Interviewer: The target is an ASCH domain-containing protein from the Microgenomates group.

Target sequence: MDKQSNVIGFAPNLVPLIKKGTKTLTYRVGDKYGYLKVGDKILFKNSENNKVVGELEITETNWTTFKDLPIDRQGHEIYPSKQAQKDTFKKYYKQDIKDNEPILVLGFKLLTLQKGN

Starting binder: QRRRRGMSRRQRRRLRRLVRRMRRRGASPRALRQVRRIFREAKTEDEVLMRLAGLARMDPTLDNAFVWELIDLAQSQ

A model of the two together, with the target as the first chain:
């Protein structure tokens, strides 16, 4: 089982989209965030510098498979193809991603920003 | 988000200058074609932003600083 975490990271170019409210979804492999429920709060950070940016409220938790994961759902950054999505996941998780790989879909909204953000 | 209007002449010039700078900094030809495609084809501002974000995650040759300049260009419409 993956270690649980009370902080969720995002690439630096996604942070402004979260602040704007355009990005409201993230997709995760593994069990690390499987404990989250709708209404839970979690801190989020810039994964490049590890600095906390603010706090999110979870608005959705759903499990799907990689095969069924959309490439262009509103609220998530858009992949140009299913293969591009697979290649991105392989790079991030450093493993092959099978069609039946369980994928956690987390929906969220911004609650607060840390001072100076 | 509402449907985008086509780019103005000023916006097209700004995009061309950004693409030249990105190329000089080593952005891949594929990434540059995708940037032009996004601005030409996307129907809404949010679509531009989310496609740029996806491209930046996929292609490491696209520097984050340029992604932010492209986002600013998209929002200037």

Designer: Every structure and binding outcome here is a computational prediction, not an experimental measurement.

Interviewer: What does Q75E do in the opening round?

Designer: It is predicted to bind far better and becomes the running best. In the binder's helix 4, glutamine only grazes target K20, whereas glutamate forms a salt bridge with it. Binder D46 loses its own bridge to K20, so the new pairing is presumably the more favorable one.

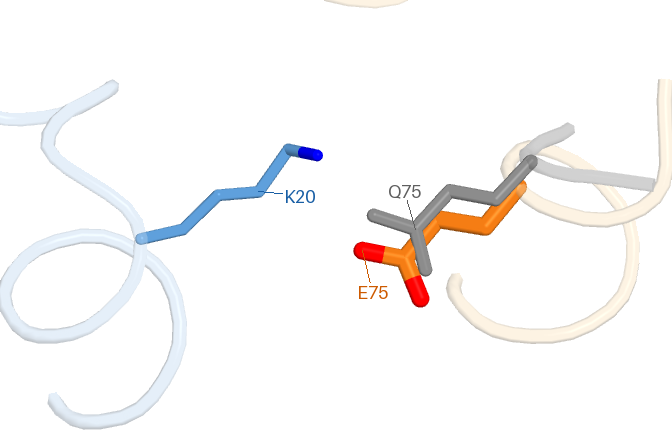
Q75E beside target K20, with the old side chain gray, the new one orange and target residues blue. Here and below, any dashes link polar atoms that lie close in one sampled model; a bond that most other predictions lack is treated as absent in the text.

Interviewer: And M50Q, in helix 3?

Designer: That comes out far behind in the prediction. Methionine lies against target T22, K23 and G75 through I78, with a backbone hydrogen bond to I78. Glutamine keeps that bond and adds others to the T22 and E77 backbones, but loses K23 and G75, while binder V67 leaves target N13. Polar bonds apparently cannot replace the broad packing.

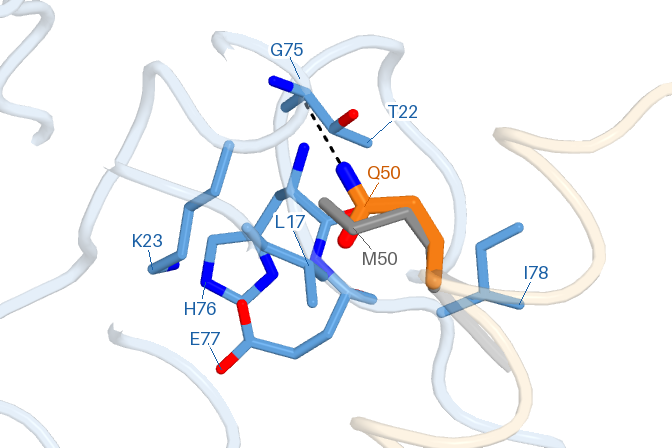
M50Q among target T22, K23 and G75 through I78.

Interviewer: What about Q1M with R57Q?

Designer: The prediction is about level, so neither is kept. Binder residue 1 goes from brushing target Q74 to no steady contact. In helix 3, position 57 trades its salt bridge with target E77 for hydrogen bonds to E77, Y79 and K91, which may compensate.

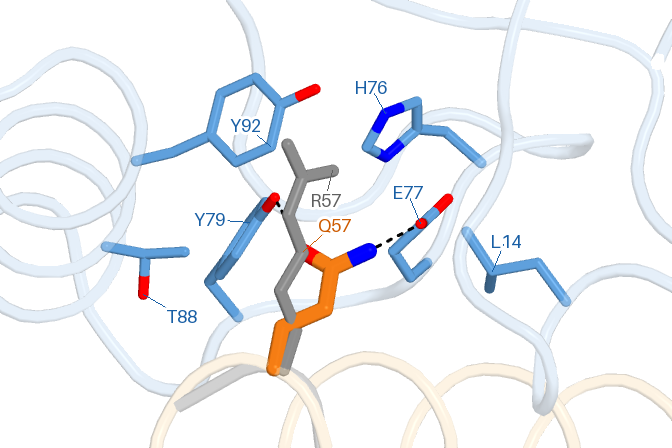
R57Q near target E77, Y79 and Y92.

Interviewer: How does R51A fare?

Designer: It is predicted to bind far worse. This helix 3 arginine rests against target I78, which alanine hardly reaches. Arginine's long hydrocarbon stem probably covers that nonpolar side chain.

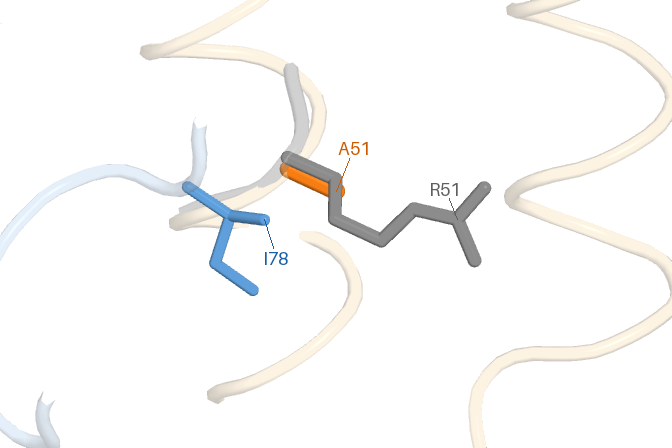
R51A beside target I78.

Interviewer: Suppose A53P and I71P go in together?

Designer: The pair falls far behind in the prediction, with no reliable bound arrangement. Binder A53 only skims target L14, L17 and E77, and binder I71 skims N13. Prolines plausibly disrupt helices 3 and 4, though their effects cannot be separated.

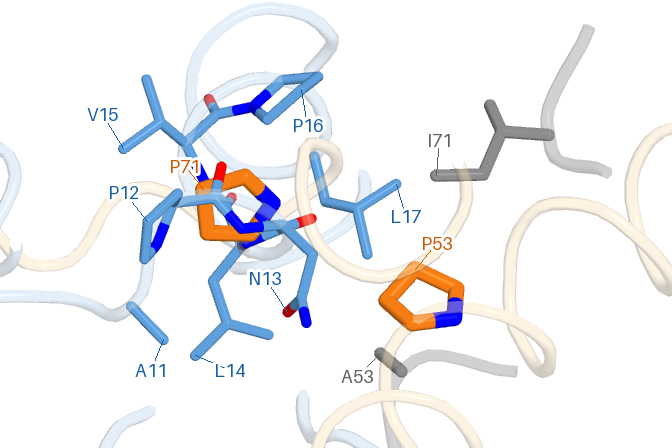
A53P and I71P laid onto the earlier pose, near target N13, L14 and L17.

Interviewer: What happens with P60E and V67F?

Designer: Together they come out ahead in the prediction, and both join Q75E in the running best. Loop residue 60 goes from scarcely touching target K91 to a salt bridge with it. In helix 4, phenylalanine sits against target N13, as valine does, and binder R57 gains a backbone hydrogen bond to target Y92. Neither substitution can be credited alone.

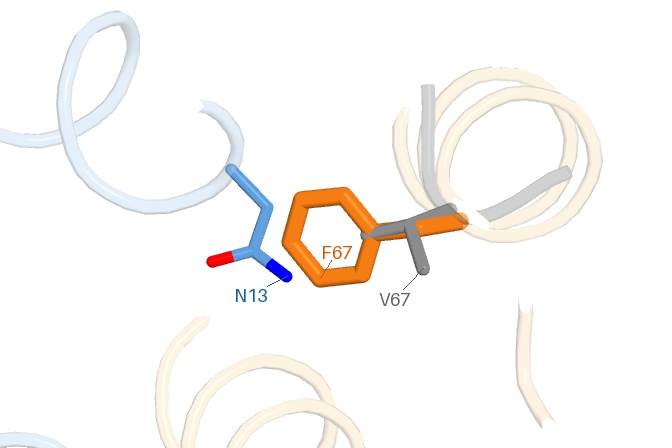
V67F beside target N13.

Interviewer: What does the round with G54S show?

Designer: Predicted binding is worse. This helix 3 glycine lightly touches target E77, I78 and Y79. Serine hydrogen-bonds to the I78 backbone and leans on Y79, so the added contacts don't explain the decline.

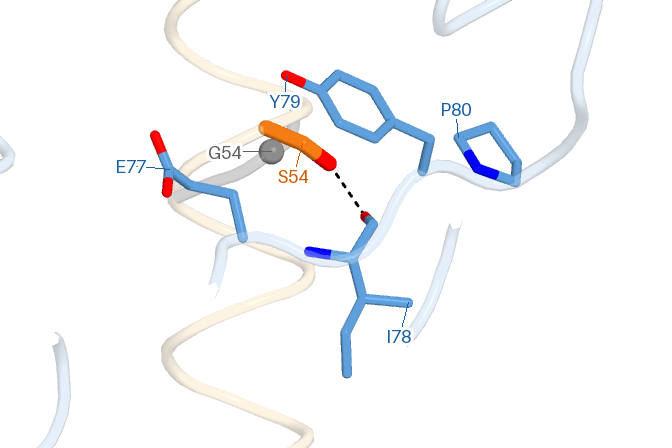
G54S facing target E77 through P80.

Interviewer: And G54M?

Designer: It also comes out behind in the prediction. Methionine presses on target E77, I78 and Y79, but binder R57 loses its backbone hydrogen bonds to target K91 and Y92 and its packing on Y92. Bulk here may shift neighboring contacts.

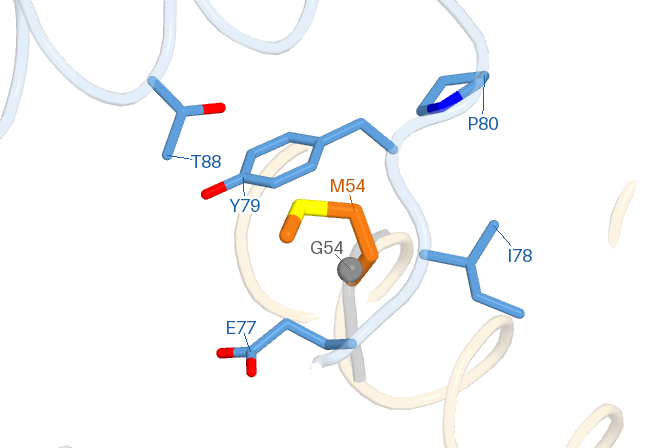
G54M near target E77 through P80 and T88.

Interviewer: Back at position 50, what about M50S?

Designer: The prediction puts it far behind. Serine keeps the backbone bond and packing with target I78 but gives up the rest of methionine's patch, presumably because it is too short.

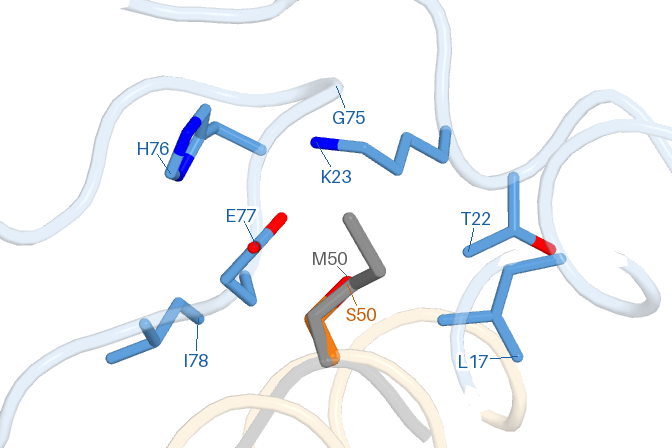
M50S among target T22, K23 and G75 through I78.

Interviewer: How do R57E and F67V do together?

Designer: They are predicted to bind worse. Arginine bridges to target E77 and lies against L14 and Y92. Glutamate loses those contacts and, despite a hydrogen bond to Y79, puts like charges close together. Valine no longer holds target N13, and binder E60 loses its bridge to K91. Repulsion is a plausible cause, but the pair doesn't isolate it.

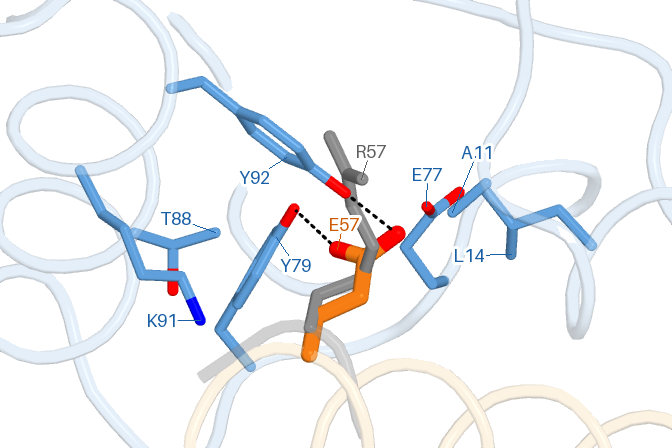
R57E near target L14, E77, Y79 and Y92.

Interviewer: What about G54D?

Designer: Predicted binding is far worse, and no dependable pose emerges. Where glycine just meets target E77, I78 and Y79, aspartate would probably add both crowding and a negative charge near E77.

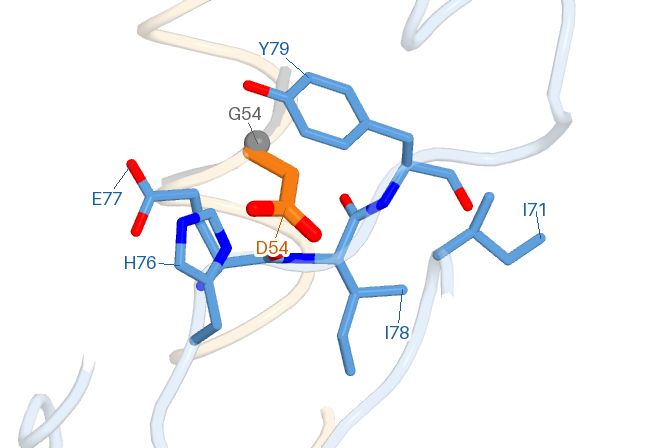
G54D laid onto the earlier pose, near target H76 through Y79.

Interviewer: And G54A?

Designer: It roughly ties in the prediction, so glycine stays. Alanine nestles against target E77, I78 and Y79. Binder M58 gains contact with Y79, while R57 loses its bond to Y92. There seems to be room for a methyl group, but little more.

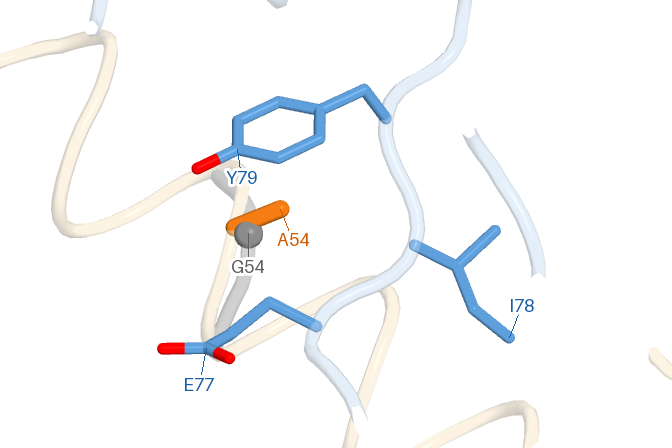
G54A facing target E77, I78 and Y79.

Interviewer: What does R51K do?

Designer: Predicted binding is about unchanged, and arginine stays. Lysine also rests on target I78, consistent with a long side chain being useful here. Binder M58 picks up target Y79, and R57 loses its links to E77 and Y92 with little net effect.

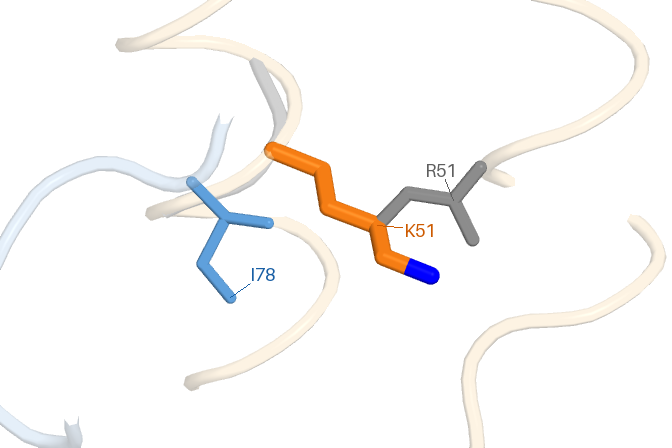
R51K beside target I78.

Interviewer: How about Q34A with L49Y?

Designer: That round comes out far behind in the prediction. In helix 2, position 34 loses a faint contact with target P80. In helix 3, leucine fits against target L17 and K20, but tyrosine keeps only L17. The binder's E75 bridge to K20 and R57 bond to Y92 also go. The bulky ring may disturb the K20 site, though Q34A could contribute.

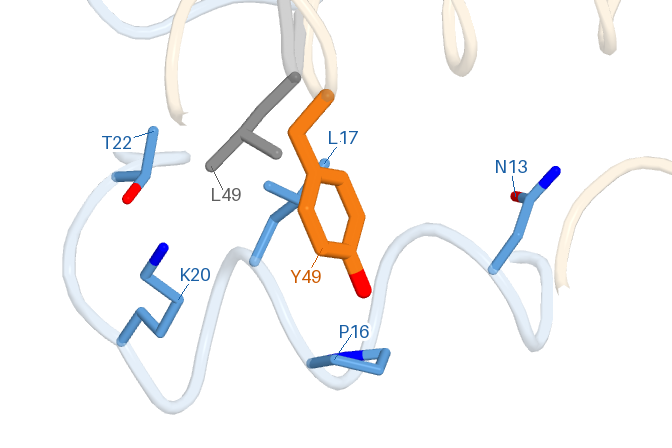
L49Y near target L17, K20 and T22.

Interviewer: And M50I?

Designer: It is predicted to bind far worse, without a trustworthy pose. Isoleucine is hydrophobic too, but shorter and branched near the backbone. Methionine's flexible reach from target T22 to I78 therefore seems to matter as well as its nonpolar character.

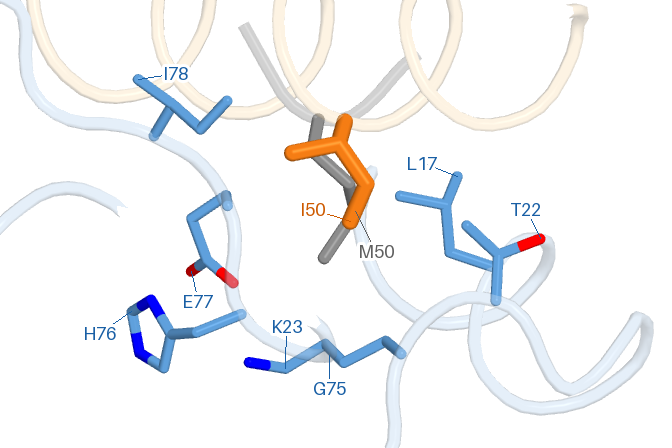
M50I with target T22, K23 and G75 through I78.

Interviewer: What comes of E45F?

Designer: The prediction drops far below the running best. This helix 3 glutamate forms a salt bridge with target K20, whereas phenylalanine finds no steady partner. Binder R57 gains contact with target A11, which apparently cannot offset the lost charge pair.

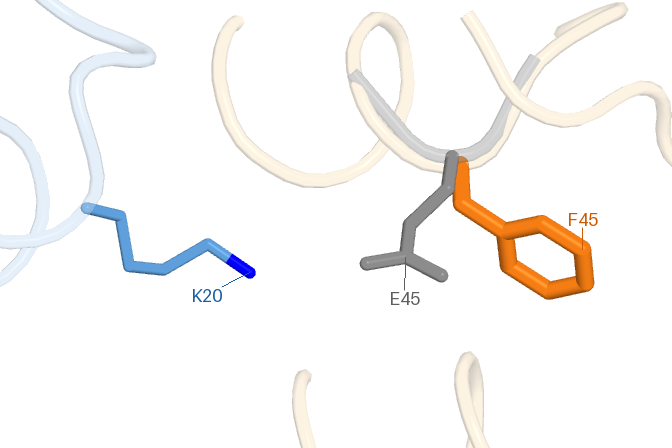
E45F beside target K20.

Interviewer: And W68H, in helix 4?

Designer: It comes out about even in the prediction and isn't kept. Tryptophan lies on target P16, while histidine only grazes N13 and P16, and binder M58 gains target Y79. The large ring seems dispensable.

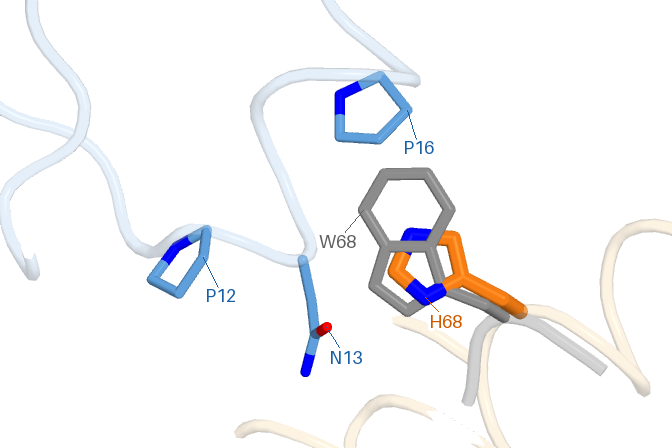
W68H near target P12, N13 and P16.

Interviewer: What about R51M with G54S?

Designer: The pair is predicted to bind far worse. Methionine still covers target I78, which binder E47 now touches too, and serine again bonds to its backbone and contacts Y79. Binder R57 loses target L14, its E77 bridge and its Y92 bond. The drop exceeds that of G54S alone, hinting that length at 51 is not enough and positive charge may help.

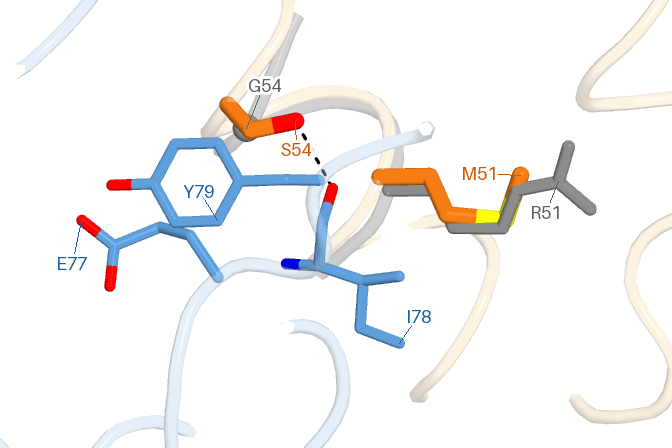
R51M and G54S near target E77, I78 and Y79.

Interviewer: Which design is best overall?

Designer: The one carrying Q75E, P60E and V67F, which is predicted to bind far better than the start, with a confidently modelled interface.

Final binder: QRRRRGMSRRQRRRLRRLVRRMRRRGASPRALRQVRRIFREAKTEDEVLMRLAGLARMDETLDNAFFWELIDLAESQ

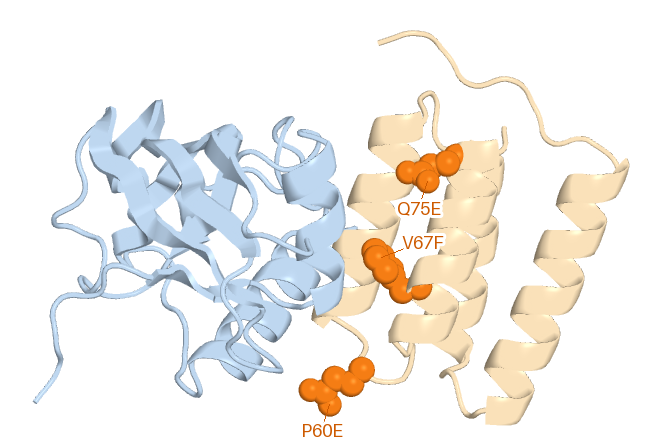
The whole final complex, with the target pale blue, the binder pale orange and changed side chains as orange spheres.

Interviewer: What does this target want from a binder?

Designer: The predictions favor glutamates at binder positions 45 and 75, both pairing with target K20. They favor methionine at 50, spanning target T22, K23 and G75 through I78, a long, positively charged residue at 51 over I78, and glycine or alanine at 54. E60 near target K91 and F67 against N13 are supported as a pair. L49 and R57 are reasonable to keep, though neither is varied alone, and position 68 tolerates histidine.

They disfavor glutamine, serine or isoleucine at 50, alanine at 51, anything tried larger than alanine at 54, and losing the charge at 45. With less certainty, they argue against tyrosine at 49, an acid at 57 facing target E77, and prolines within the contacting helices.